# Exploring a minibinder against a DUF4856 protein

The target is a DUF4856 domain-containing protein from Chitinophagaceae.

Target sequence: MQRSTSMWTTCLLAVALLASCKKDSNPSTPSYNVPATYNFAPADSLKAKTILSMIGEMENLINTANSGATISASQLKGMYANTGSYFTDTTFSGTILQLNSSGISLQSLTTSSAQPFILSILDSIAANSASKVAAADGVAGVSERKTLLSANGIYWRQLFTKTMMGVVIGHLTTDVFLKDSLTVADNNAKAHAWDNAFFLWSVPANFPSNRVGVKYWGSYTSQIDSGLVKPVVNLTGVAANTTLLSAFTTGRAATGANDLVTAQKQAGIIINTFEKMETAAILHELNEAKGNLANGASAVVGNLSESLGFVQALKYNTQRNKVTDAQVAAIETMYGTNLYDVTPTQIDNIINVLSALYGWDSVKSYL

Starting binder: MSKLEKLMKALKKKYGFGEFGDEERAEELKKGLKKHPKLIEKLDPEDEEDVAFLVRLFFNIGRMDKFVEEYLKEKEEK

A model of the two together, with the target as the first chain:
Amino acid sequence: MQRSTSMWTTCLLAVALLASCKKDSNPSTPSYNVPATYNFAPADSLKAKTILSMIGEMENLINTANSGATISASQLKGMYANTGSYFTDTTFSGTILQLNSSGISLQSLTTSSAQPFILSILDSIAANSASKVAAADGVAGVSERKTLLSANGIYWRQLFTKTMMGVVIGHLTTDVFLKDSLTVADNNAKAHAWDNAFFLWSVPANFPSNRVGVKYWGSYTSQIDSGLVKPVVNLTGVAANTTLLSAFTTGRAATGANDLVTAQKQAGIIINTFEKMETAAILHELNEAKGNLANGASAVVGNLSESLGFVQALKYNTQRNKVTDAQVAAIETMYGTNLYDVTPTQIDNIINVLSALYGWDSVKSYL
Amino acid sequence: MSKLEKLMKALKKKYGFGEFGDEERAEELKKGLKKHPKLIEKLDPEDEEDVAFLVRLFFNIGRMDKFVEEYLKEKEEK
């Protein structure tokens, strides 16, 4: 009688436990090689790169308003849904990315509860881009810093980008690729899920020695880590580059070895790190807003808009486990309805509430 | 090339620009650094710690004055 021996090369049936004295010797060290960088036999990263390229093309269109372009709501919504052939083909490592024909829709990949909010941002961008007067409190337009602002001080491109980092990139990483996709039987599908999740972090495969093309969460893990360099004691579990790189490489190696327990543990670390990074990014942008108080309202509301976008990322994060819906709603309410009205005291209040919830009081001014 | 240009080149080499907005952030950092000539004088573009500090400023431009003051104090205590 012979049963599967994937833990045992070709041994007969057995309860493995009787033969496994080595289970006691090194339970935390895998029996397979874990590389120092994401240097696996390359799986196709086309899906992740296509998604990132689509977001990038939408950002580029939105930014044309900074030079006076009026932006079409139907074009933005067509790009978001991938209808109407609004994308431009691009090249990645000699491969043409055919965005329009990819079958990928950012709208369908958005956390479903957040789709109406994204659509409202796109409508507001289009409406506000028609303004041909300078931005001011109560007046939508382009600021002296060449940023399209709402009448309430929303920097639309930043709110869009930071919300998308949560409700598309974060959602795909934490709910789809490192959760639902790891429950399938097909190991090639699991490996593709790991590879897509890694490339959605938006760092190159040989990170950290190569940092060319770092974007989105790859940028923010570097930004947050950079704030914790001297004189600050490193935050355990917020040293995000090291934590994410280790979890991605270990989880991918575990998948290749059919070690689902390890892969799921590493996925959990990544999921928890994404929540921490969303919150750290909120604080980072609030600290930057305080630093810009002397540099004028457009700079301050720009940072507040980035912070508010990360509040959306945290709000719609279905894997969030450190703060409740009510606590996030209370944080969002503290920004008020007009960012021009936010005071340094209100900024400090937001920082202090979130810092207390995450245990970051000793480092909150360095995030 | 000026000292400031050497420092910005060292930053770009260390970080590897490619993100949308990096060039704008770099110009904003350069403008802010011009207000801190004492820092420019004391930084060494070949010193890994000094280049790491430039990365910190690059990402934390709103807090530049605070971080520059702290860093210069640390260097003077050496």

Every structure and binding change described here is a computer prediction, not a laboratory measurement.

## Variant 1

Binder Arg63, in a loop, forms a salt bridge with target Glu288, rests against Asn287, and hydrogen-bonds to His284 and the backbones of Ser365 and Leu367. Is arginine 63 to aspartate favourable or unfavourable for binding?

Prediction: Strongly unfavourable, and the starting design remains the current lead. The binder cannot be placed reliably, so its new contacts are unknown. Aspartate is probably too short to replace arginine's bonds, and its charge may repel target Glu288.

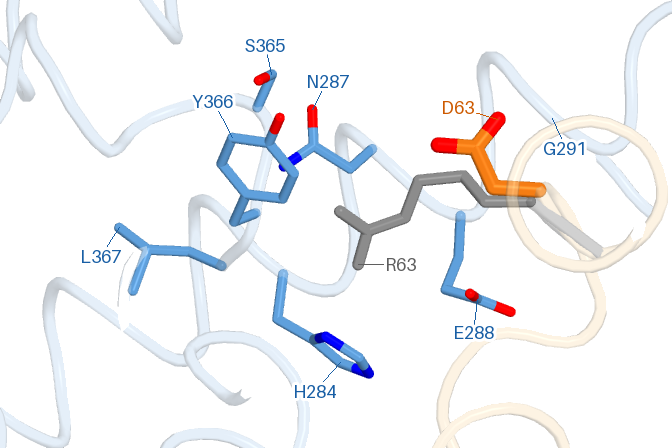
Arginine 63 to aspartate, with the old side chain gray, the new one orange, and target residues including His284, Glu288 and Leu367 blue. In every panel, a dashed line is a polar contact in that particular model; the text follows the consensus of the predictions, so the two can differ.

## Variant 2

Binder Lys14, in the first helix, only grazes target Arg211. What is lysine 14 to tryptophan likely to do to binding?

Prediction: Likely enhance it, and this variant becomes the current lead. Trp14 lies against target Arg211, and binder Glu19 gains a hydrogen bond to the backbone of target Tyr216. A broad aromatic ring plausibly suits the neighbouring arginine better than another positive charge does.

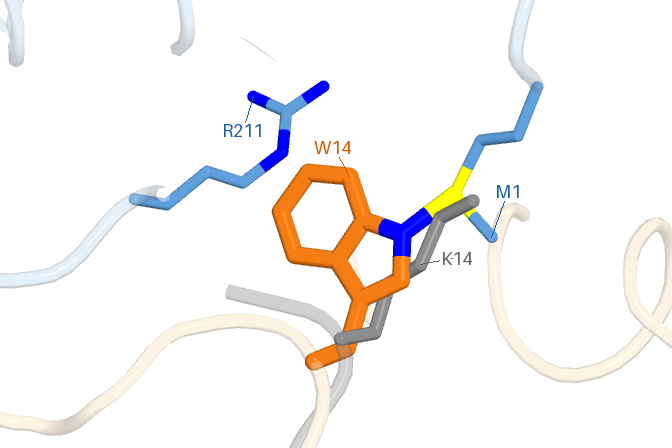
Lysine 14 to tryptophan, with target Met1 and Arg211.

## Variant 3

Next along the helix, binder Tyr15 lightly touches target Arg211, Val214 and Ser219. What verdict would you give tyrosine 15 to arginine?

Prediction: Unfavourable; modelled binding goes down, and Tyr15 stays. Arg15 hydrogen-bonds to target Ser219, but binder Arg56 loses its bond to the backbone of target Gly227. Giving up the ring and placing a positive charge near target Arg211 may outweigh the new bond.

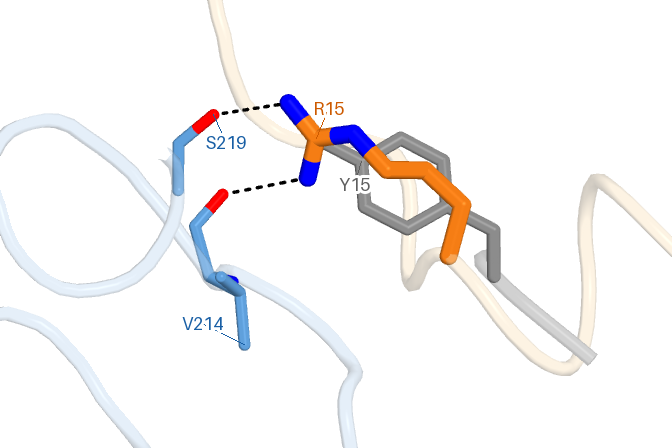
Tyrosine 15 to arginine, with target Val214 and Ser219.

## Variant 4

Binder Arg63 still engages target His284, Asn287, Glu288, Ser365 and Leu367. Is there any binding benefit from arginine 63 to isoleucine?

Prediction: None. It is a major liability and is dropped. Ile63 merely brushes target Asn287 and Glu288, without the salt bridge or hydrogen bonds. Since an uncharged replacement also fares badly, the loss of arginine's reach and polar bonds probably matters in both cases.

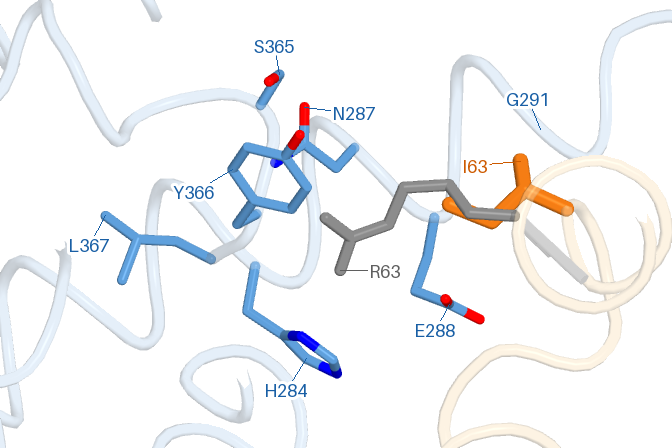
Arginine 63 to isoleucine, with target residues including His284, Asn287 and Glu288.

## Variant 5

Binder Gly62, in a loop, hydrogen-bonds through its backbone to target Glu288. True or false: would glycine 62 to serine cost the binder some of its binding?

Prediction: False; it gains predicted binding and becomes the current lead. Ser62 keeps that bond, adds hydrogen bonds to the side chain and backbone of target Glu288, and nestles against Glu288, Gly291 and Asn292. A small polar side chain seems to fill unused space.

Elsewhere, binder Gly16 and Gly18 gain backbone-to-backbone bonds with target Gly213 and Val214, respectively. Binder Glu28 loses its salt bridge to target Arg145, while binder Arg56 and Asn60 lose hydrogen bonds to target Gly227 and Ser226. The gain may therefore reflect a wider adjustment too.

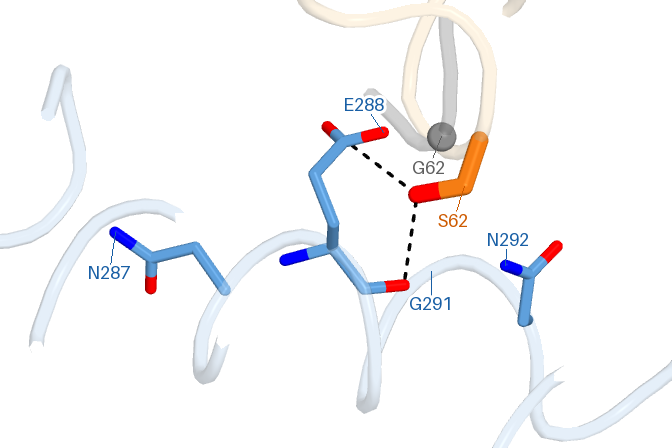
Glycine 62 to serine, with target Asn287, Glu288, Gly291 and Asn292.

## Variant 6

Binder Phe20, in a loop, makes glancing contact with target Asn60, Asn63, Arg157 and Lys215. Is phenylalanine 20 to tyrosine favourable or unfavourable for binding?

Prediction: Neither; it looks neutral, and the current lead keeps Phe20. Tyr20 settles against target Asn63, but the added hydroxyl apparently offers little that the plain ring does not.

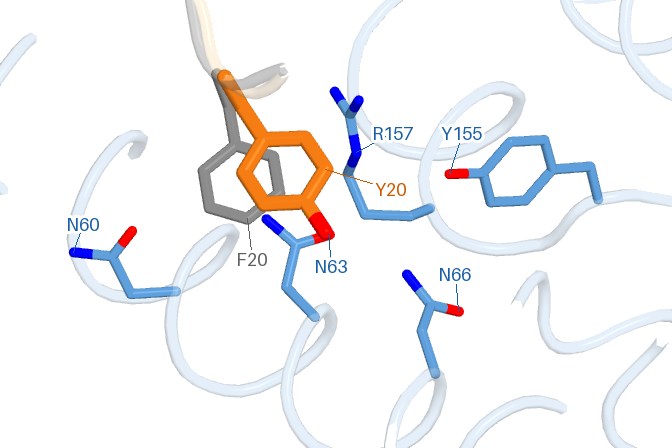
Phenylalanine 20 to tyrosine, with target residues including Asn60, Asn63 and Arg157.

## Variant 7

Binder Ser62 hydrogen-bonds to target Glu288 and fits against it, Gly291 and Asn292. What is serine 62 to lysine likely to do to binding?

Prediction: Likely diminish it sharply, so Ser62 stays. Lys62 still meets target Gly291 and Asn292, but both it and binder Ile61 lack the hydrogen bonds to target Glu288. Binder Tyr15 also shifts from target Val214 to Ser219. Although its charge complements glutamate, lysine is probably too long for this close fit.

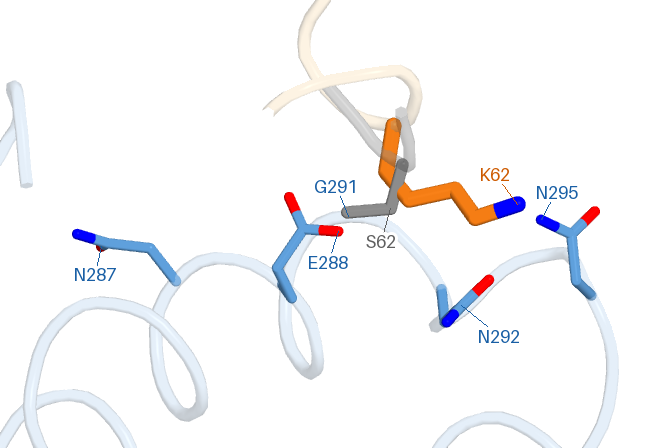
Serine 62 to lysine, with target residues including Glu288, Gly291 and Asn292.

## Variant 8

In the current lead, binder Ser62 retains its bonds to target Glu288 and its contact with Gly291 and Asn292. What verdict would you give serine 62 to aspartate?

Prediction: Very unfavourable; computed binding falls steeply, and the mutation is discarded. No dependable arrangement of the complex emerges, so there are no contacts to interpret. Aspartate is larger than serine and normally cannot donate a side-chain hydrogen bond, so it may both crowd and repel target Glu288.

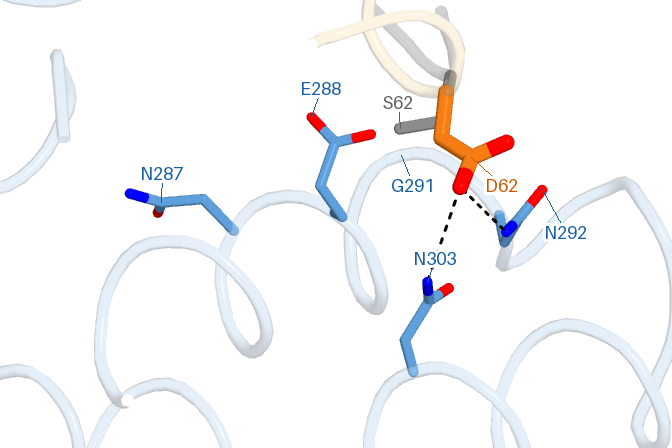
Serine 62 to aspartate, with target residues including Asn287, Glu288 and Asn292.

## Variant 9

Binder Arg56, in the fourth helix, lies against target Val229 and Lys230. Is there any binding benefit from arginine 56 to tyrosine?

Prediction: Yes, a predicted benefit, and the mutation joins the current lead. Tyr56 rests on target Ser226 and Gly227 and hydrogen-bonds to the backbone of Tyr366. Binder Trp14 and Val55 also gain contact with target Ser226, as does binder Tyr15 with target Ser219. The ring may seat the binder more snugly over these small residues, and removing a positive charge near target Lys230 could help.

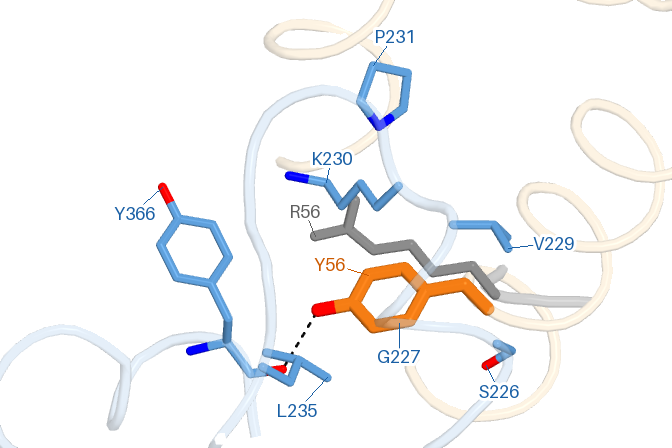
Arginine 56 to tyrosine, with target residues including Ser226, Gly227, Lys230 and Tyr366.

## Variant 10

Binder Asn60, in a loop, hydrogen-bonds to target His284. True or false: would asparagine 60 to lysine cost the binder some of its binding?

Prediction: False; modelled binding is retained, but without a gain Asn60 stays. Lys60 leans on target His284 and Leu367. Binder Ile61 and Ser62 lose their backbone bonds to target Glu288, and Ser62 sits less closely against it. The new packing may offset those losses.

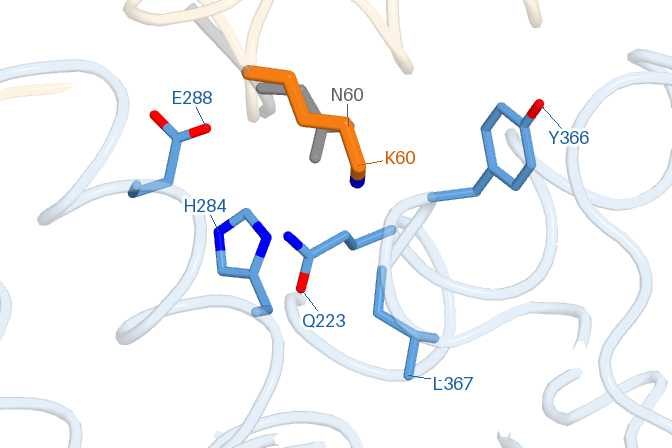
Asparagine 60 to lysine, with target residues including His284, Glu288 and Leu367.

## Variant 11

Binder Phe53, in the fourth helix, just reaches target Val229. Is phenylalanine 53 to tyrosine favourable or unfavourable for binding?

Prediction: Neither; it appears neutral and is not carried forward. Tyr53 makes fuller contact with target Val229 but adds no hydrogen bond to the target, which suggests that the hydroxyl has little to do here.

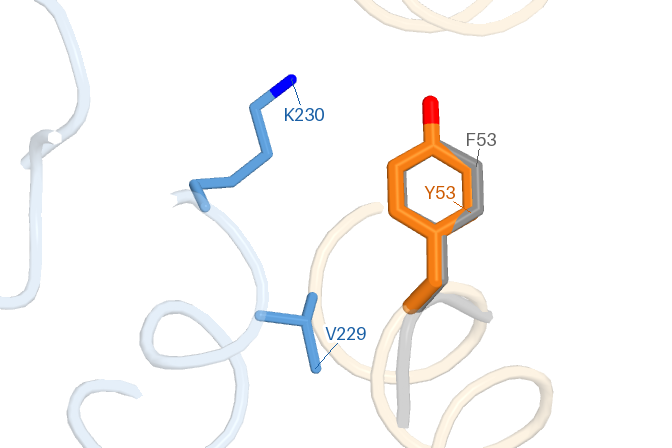
Phenylalanine 53 to tyrosine, with target Val229 and Lys230.

## Variant 12

Binder Glu70, in the fifth helix, forms a salt bridge with target Lys230 and a hydrogen bond with Tyr366. What is glutamate 70 to leucine likely to do to binding?

Prediction: Likely nothing, and the current lead stands. Leu70 trades both polar links for hydrophobic contact with target Val232, while binder Ser62 loses its close fit against target Glu288. The exchange seems about even, perhaps because water already weakens such polar links.

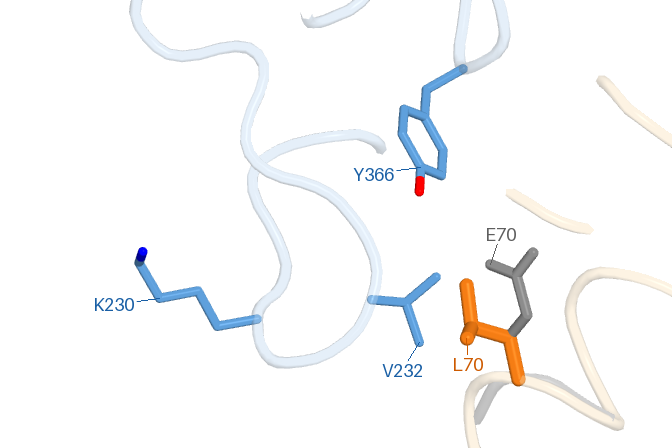
Glutamate 70 to leucine, with target Lys230, Val232 and Tyr366.

## Variant 13

Binder Glu19, in a loop, rests against target Lys215 and Ser219 and hydrogen-bonds to the backbone of Tyr216. What verdict would you give glutamate 19 to aspartate?

Prediction: Neutral; expected binding is flat, and Glu19 stays. Asp19 preserves the contacts with target Lys215 and Tyr216 and hydrogen-bonds to Ser219. The shorter acid apparently does much the same job.

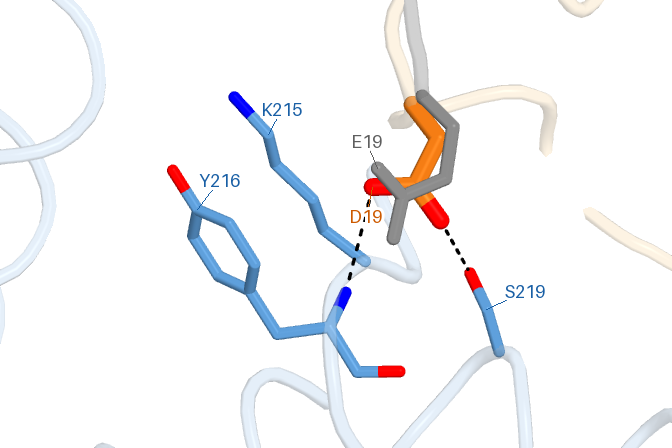
Glutamate 19 to aspartate, with target Lys215, Tyr216 and Ser219.

## Which design comes out ahead?

The best design combines lysine 14 to tryptophan, glycine 62 to serine and arginine 56 to tyrosine. Its predicted binding is far better than the starting design's, and its interface is modelled with confidence.

Final binder: MSKLEKLMKALKKWYGFGEFGDEERAEELKKGLKKHPKLIEKLDPEDEEDVAFLVYLFFNISRMDKFVEEYLKEKEEK

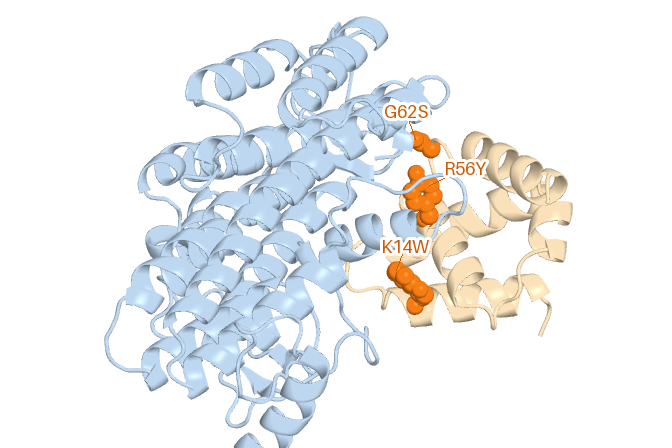
The whole final complex, with the target pale blue, the binder pale orange and the side chains that differ from the start as orange spheres.

## What does this target want from a binder?

The predictions favour a binder loop closely matched to target Glu288, with a small hydrogen-bonding serine at position 62 and a long, positive arginine at 63. They also favour aromatic binder residues: Trp14 against target Arg211, Tyr15 beside target Ser219, and Tyr56 over target Ser226 and Gly227. Binder Gly16, Gly18, Phe59 and Ile61 supply backbone hydrogen bonds in the model, though no variant tests their side chains.

Binder positions 19, 20, 53, 60 and 70 each tolerate the one replacement tried, without predicted gain. The changes to avoid are arginine at 15 and, above all, lysine or aspartate at 62 and aspartate or isoleucine at 63.